# Reading the interface between a minibinder and a helix-turn-helix regulator

Our starting design was a 78-residue minibinder that laid its first and third helices against a helix-turn-helix transcriptional regulator.

Target sequence: MLLPHMAENVSARLLELQGLIAKNLRLLRDKRGMSQETLADRAGLHRTQLSVIERGRRNMKLETLISLAAALDVTEIELLTDSGEEPKEPNRGRPRKVVRPADE

Starting binder: HMSPEEREARLIELKRQAAEALEINNLAGGLLIQLEDFLRKNPGAAKVPYVKKAYREVKRIYDPSLAWYKAIKAAEPQ

Predicted starting complex, target first:
Amino acid sequence: MLLPHMAENVSARLLELQGLIAKNLRLLRDKRGMSQETLADRAGLHRTQLSVIERGRRNMKLETLISLAAALDVTEIELLTDSGEEPKEPNRGRPRKVVRPADE
Amino acid sequence: HMSPEEREARLIELKRQAAEALEINNLAGGLLIQLEDFLRKNPGAAKVPYVKKAYREVKRIYDPSLAWYKAIKAAEPQ
């Protein structure tokens, strides 16, 4: 009886972490303007594998996590944090929206 | 009275569970090593809330997966 509760506890915590990683992957990929295909290629994954990971699948290996972090140019630590806010990137001071021309 | 076939099936299932627990524990252990190396190179980072949270989240998997693995090994028939 002890073993099934331990398995459930570990499984639940892993699912929570995988969900957090999935959320961070989607957020960071979107911020960098990457498609799933582009991120998968950079990380050495098939696009189908990445799609499953971004939905919170729990079969991710450490090597996969490291490859995804490298492909996004972040540390694994950033994939493991609550991404509600990422204030460590102060490059938001410059307007990026270009208002163009009433020349014509 | 567990039959020889029932004993072997139980052992196979316990070995499957142990491999799963160990795989999960190894993932978390590798992440802890990465975090510890990062903190060694960046001592002030230990105060950063996101680093503390990442460490806690990984420990929340590492500790129970190790405990699960140990419990499986204790349950294996001799």

Every structure and change in binding here was computed, and none was confirmed by measurement.

On binder helix 1, Ile24 met target Val10 and Leu14, Leu27 and Leu31 gathered around target Leu62, and Leu35 and Phe38 covered target Ile77. Helix 3 set Ile61 against target Arg13, Leu14 and Leu17, and Trp68 against target Met6, Ala7 and Val10.

Each trial mutated the parent, meaning the best design so far. Residues belong to the binder unless I assign them to the target.

## Trial 1

When serine 65 was changed to leucine, the predicted verdict for binding was a large impairment. Ser65, on helix 3, had rested against target Val10, and the variant could not be placed confidently. That spot probably lacked room for leucine.

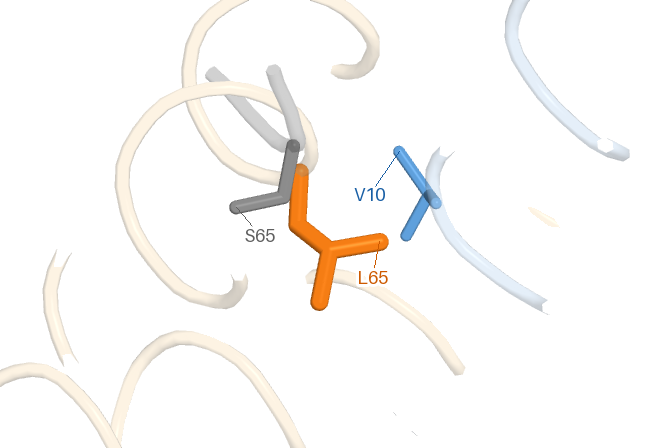
Serine 65 to leucine near target Val10, overlaid on the parent's pose, with the old side chain gray, the new one orange and target residues blue. Here and below, any dashes link polar atoms that lie close in one sampled model; the text counts only contacts that most of the models share.

## Trial 2

A note on leucine 14 to isoleucine: it weakened predicted affinity. This helix 1 side chain went from grazing target Leu3 to grazing target Leu2, while Pro64 gained contact with target Val10. Those small shifts did not explain the loss.

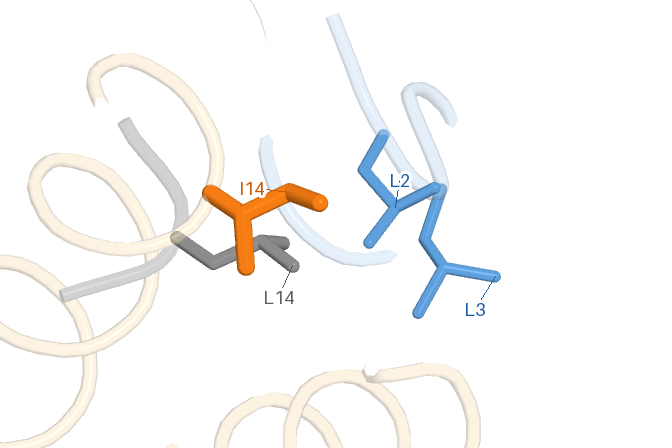
Leucine 14 to isoleucine, with target Leu2 and Leu3.

## Trial 3

In terms of predicted binding, glutamate 23 to arginine with leucine 31 to tyrosine made the binder far inferior to the parent. No reliable pose emerged. Glu23 had lacked a steady partner, whereas Leu31 had nestled among target Leu62, Leu65 and Leu80. I suspected tyrosine's bulk and hydroxyl in that greasy patch, though neither mutation was tested alone.

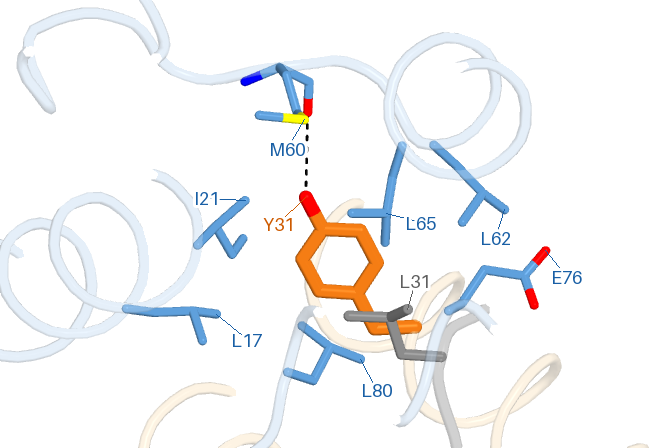
Leucine 31 to tyrosine, with target residues including Leu62, Leu65 and Leu80.

## Trial 4

My read on leucine 14 to tyrosine was a loss in predicted affinity. The ring settled against target Leu2, as did Gln17, and Pro64 reached target Val10, but Lys53 left target Asp82. Extra contact near the target's N-terminus apparently bought little.

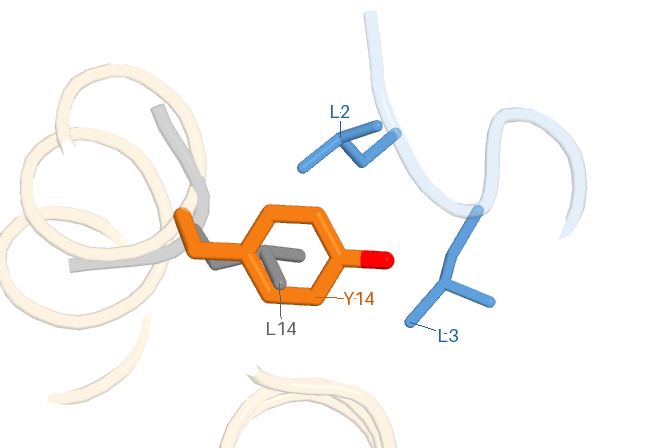
Leucine 14 to tyrosine, with target Leu2 and Leu3.

## Trial 5

As for isoleucine 24 to valine with alanine 75 to isoleucine, modelled binding suffered badly, and the binder's placement became uncertain. Valine shortened a side chain that had covered target Val10 and Leu14, while isoleucine enlarged one that had only brushed target Leu3. Lost packing, new crowding or both could have been responsible.

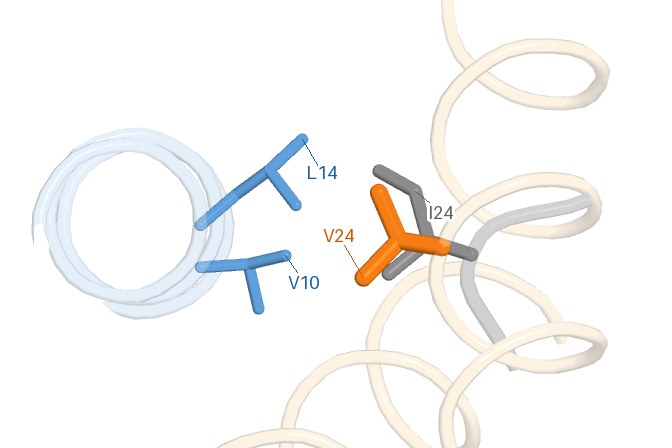
Isoleucine 24 to valine, with target Val10 and Leu14.

## Trial 6

Applied together, leucine 31 to serine and leucine 35 to phenylalanine were predicted to be highly detrimental to binding. With no trustworthy pose, I could only infer that serine left the target's leucine patch unfilled, or that phenylalanine crowded target Ile77.

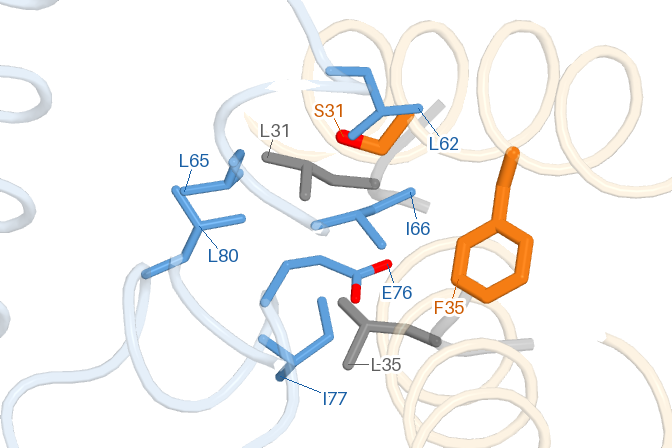
Leucine 31 to serine and leucine 35 to phenylalanine, with target residues including Leu62, Leu65, Ile77 and Leu80.

## Trial 7

When serine 65 was changed to glutamate, the computed verdict was severely impaired binding, with no dependable pose. Both a greasy and a charged replacement had now failed beside target Val10, which suggested that size was the shared problem.

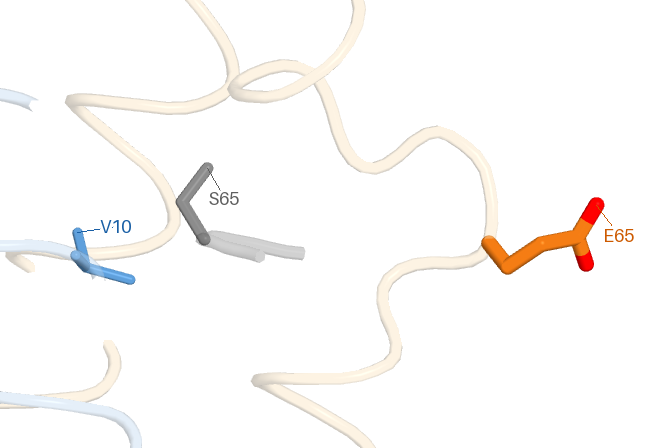
Serine 65 to glutamate near target Val10, overlaid on the parent's pose.

## Trial 8

A note on isoleucine 61 to leucine: it improved predicted affinity. The side chain kept target Arg13 and Leu14 but released target Leu17, while Gln34 gained contact with target Glu76. Leucine branches farther from the backbone and generally suits helices better, which may have helped helix 3 settle. This variant became the parent.

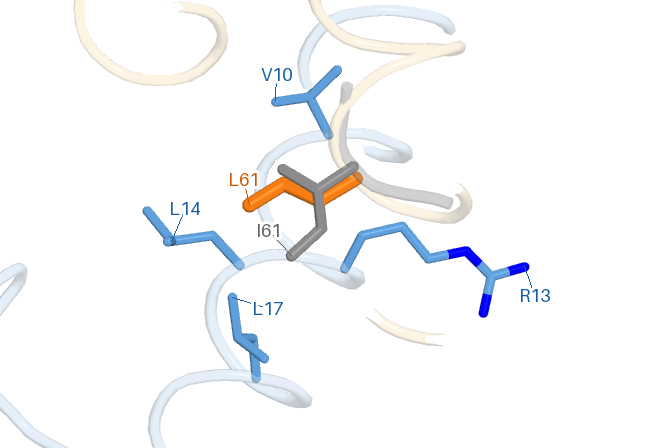
Isoleucine 61 to leucine, with target Val10, Arg13, Leu14 and Leu17.

## Trial 9

In terms of predicted binding, leucine 27 to methionine with glutamine 34 to histidine left the binder about on par with the parent. His34 added a hydrogen bond to target Glu76 and reached target Leu62 and Ile66. However, Met27 only skimmed target Leu14 and Met60, and positions 27 and 31 both lost target Leu62. Gains and losses may have cancelled, and the parent stayed.

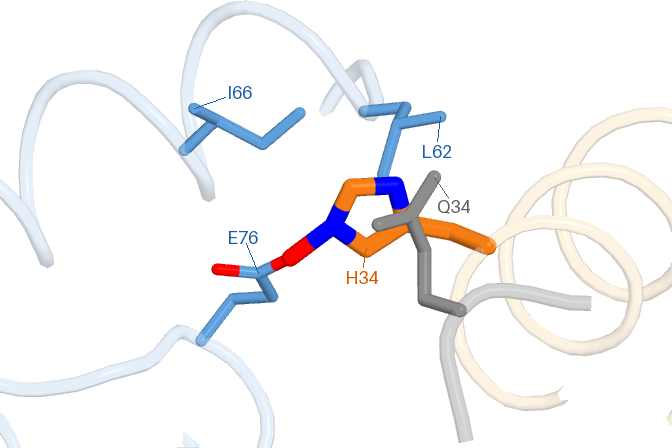
Glutamine 34 to histidine, with target Leu62, Ile66 and Glu76.

## Trial 10

My read on arginine 60 to glutamate was a large loss in predicted affinity. Arg60, on helix 3, had lain against target Arg13 despite their like charges, and formed a salt bridge with target Glu16. Glutamate bridged to target Arg13 instead, and the pose shifted. Relieving an apparent repulsion seemingly cost a more useful arrangement.

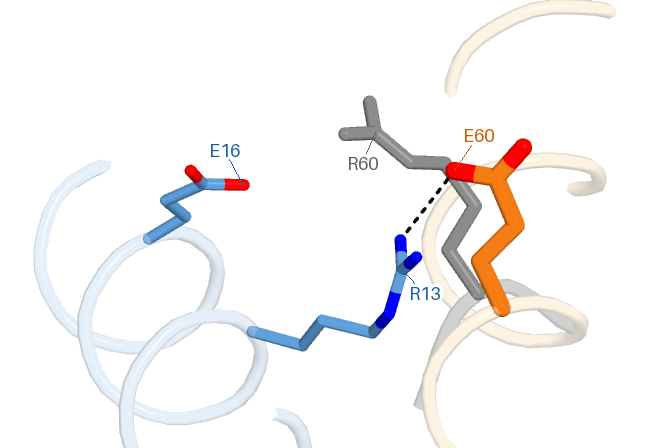
Arginine 60 to glutamate, with target Arg13 and Glu16.

## Trial 11

On the matter of leucine 31 to asparagine with leucine 35 to tryptophan, computed binding suffered greatly, and no convincing complex emerged. Polar asparagine probably suited the target's leucines poorly, and tryptophan may have been too large beside target Ile77. Their effects could not be separated.

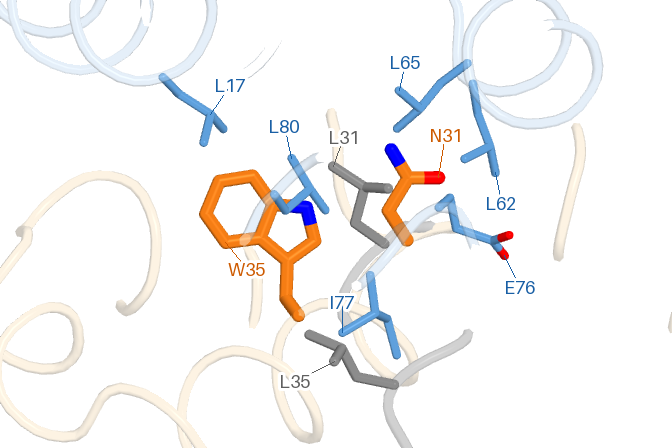
Leucine 31 to asparagine and leucine 35 to tryptophan, with target residues including Leu62, Leu65, Ile77 and Leu80.

## Trial 12

Applied to this parent, leucine 61 to isoleucine and alanine 67 to lysine were predicted to be strongly detrimental. Ile61 regained target Leu17, and Pro64 replaced Arg60 in packing against target Arg13. Lys67, like alanine, hardly reached target Met6. Undoing trial 8 plausibly explained some of the loss, though lysine may have contributed.

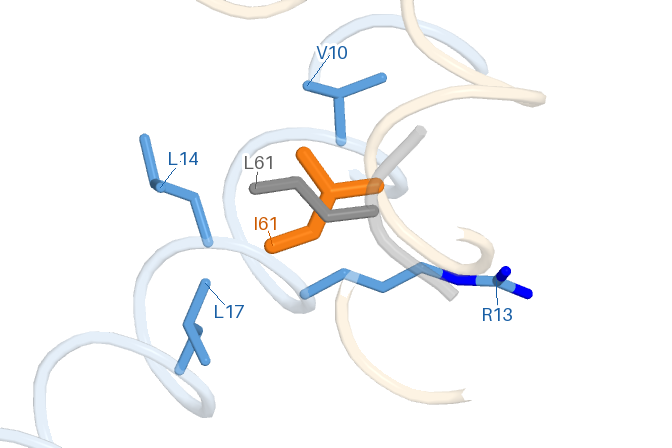
Leucine 61 to isoleucine, with target Val10, Arg13, Leu14 and Leu17.

## Trial 13

When arginine 60 to valine and leucine 61 to proline were introduced, the predicted verdict was a large impairment, with the pose unresolved. Valine could not keep the salt bridge to target Glu16, and proline, lacking a backbone amide hydrogen, may have distorted helix 3 opposite target Arg13 and Leu14.

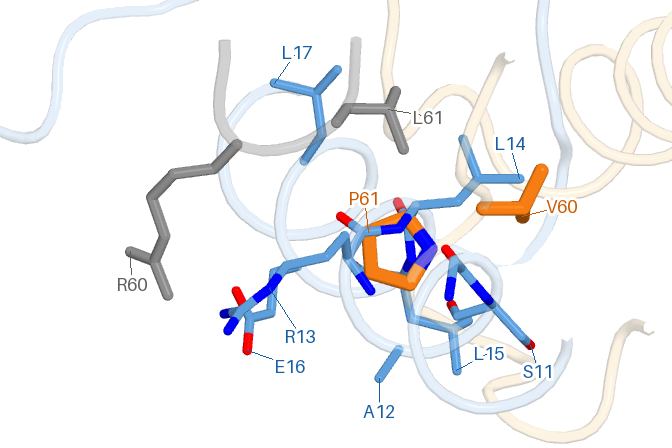
Arginine 60 to valine and leucine 61 to proline, overlaid on the parent's pose, with target Val10 through Leu17.

## Trial 14

A note on glutamine 34 to isoleucine with tyrosine 50 to asparagine: the pair improved predicted affinity. Ile34 stayed against target Glu76. On helix 3, Tyr50 had leaned on target Ile77, Glu78 and Thr81, whereas Asn50 merely brushed target Thr81 and Asp82. Leu35 gained target Leu80, and Arg60 lost its bridge to target Glu16, so that bridge appeared dispensable. Helix 1 perhaps seated better, though neither mutation could claim the credit alone. Both passed into the new parent.

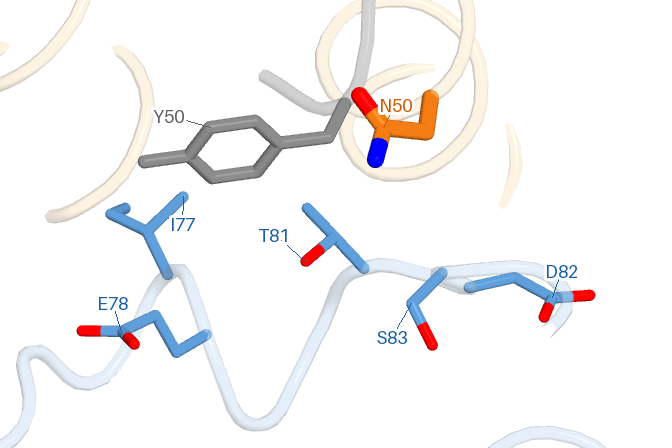
Tyrosine 50 to asparagine, with target residues including Ile77, Glu78, Thr81 and Asp82.

## Trial 15

In terms of modelled binding, leucine 31 to phenylalanine with phenylalanine 38 to methionine made the binder far inferior to the parent. Phe31 kept leucine's partners and added target Leu17 and Ile21, while Met38 stayed on target Ile77. The contacts alone did not explain this, although strain at 31 or the missing ring at 38 might have.

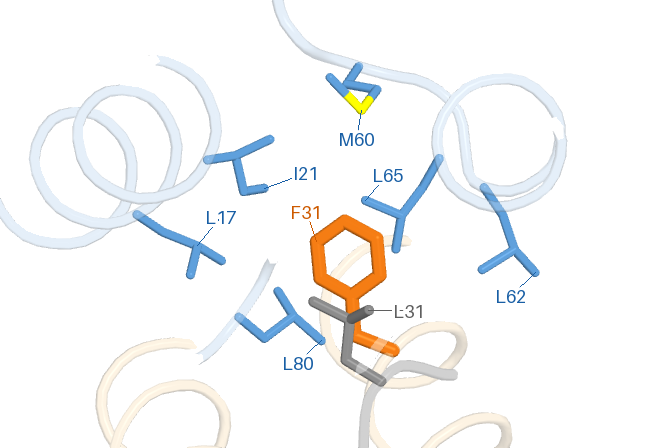
Leucine 31 to phenylalanine, with target residues including Leu17, Ile21, Leu62, Leu65 and Leu80.

## Trial 16

My read on valine 51 to leucine with alanine 75 to leucine was a steep loss in predicted affinity. Val51 had lightly touched target Ile77 and Thr81, as Ala75 had target Leu3. The variant found no clear placement, perhaps because one or both ends of helix 3 lacked room.

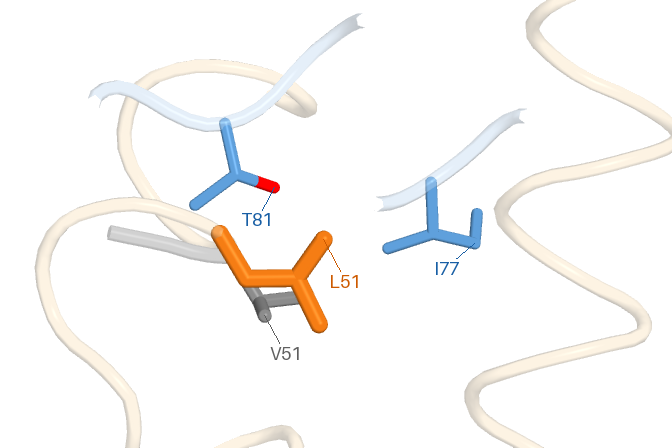
Valine 51 to leucine, with target Ile77 and Thr81.

## Trial 17

As for isoleucine 34 to histidine, predicted binding suffered. Histidine kept the contact with target Glu76, hydrogen-bonded to it and reached target Ile66. The new bond may not have repaid the cost of stripping water from those polar groups.

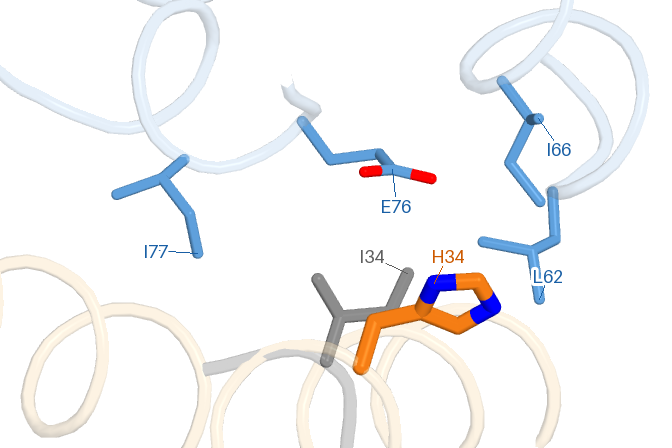
Isoleucine 34 to histidine, with target Leu62, Ile66, Glu76 and Ile77.

## What this target wanted

The best design came from trial 14. It carried Ile34, Asn50 and Leu61, had a confidently modelled interface, and was predicted to bind far better than the start.

Final binder: HMSPEEREARLIELKRQAAEALEINNLAGGLLIILEDFLRKNPGAAKVPNVKKAYREVKRLYDPSLAWYKAIKAAEPQ

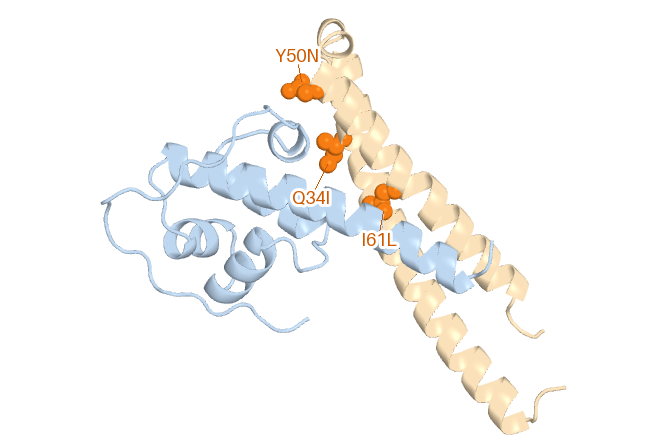
The final complex, with the target pale blue, the binder pale orange and side chains that differ from the start as orange spheres.

The predictions favored a largely hydrophobic face of well-fitted side chains. On helix 1, that meant Ile24 on target Val10 and Leu14, leucines at 27 and 31 on the patch around target Leu62, and Leu35 and Phe38 over target Ile77. Isoleucine outranked histidine at 34, in a design with the smaller Asn50.

On helix 3, they favored arginine over glutamate at 60 and leucine over isoleucine at 61, both beside target Arg13, with a small serine at 65 facing target Val10. Trp68 and Ala71 covered target Met6 but were never varied.

They disfavored larger residues at 65 and isoleucine or tyrosine at 14. Polar or aromatic residues at 31, aromatics at 35, proline at 61 and extra bulk at 51 or 75 also fared poorly, although only paired mutations tested them. Across these predictions, fit appeared to matter more than added contacts.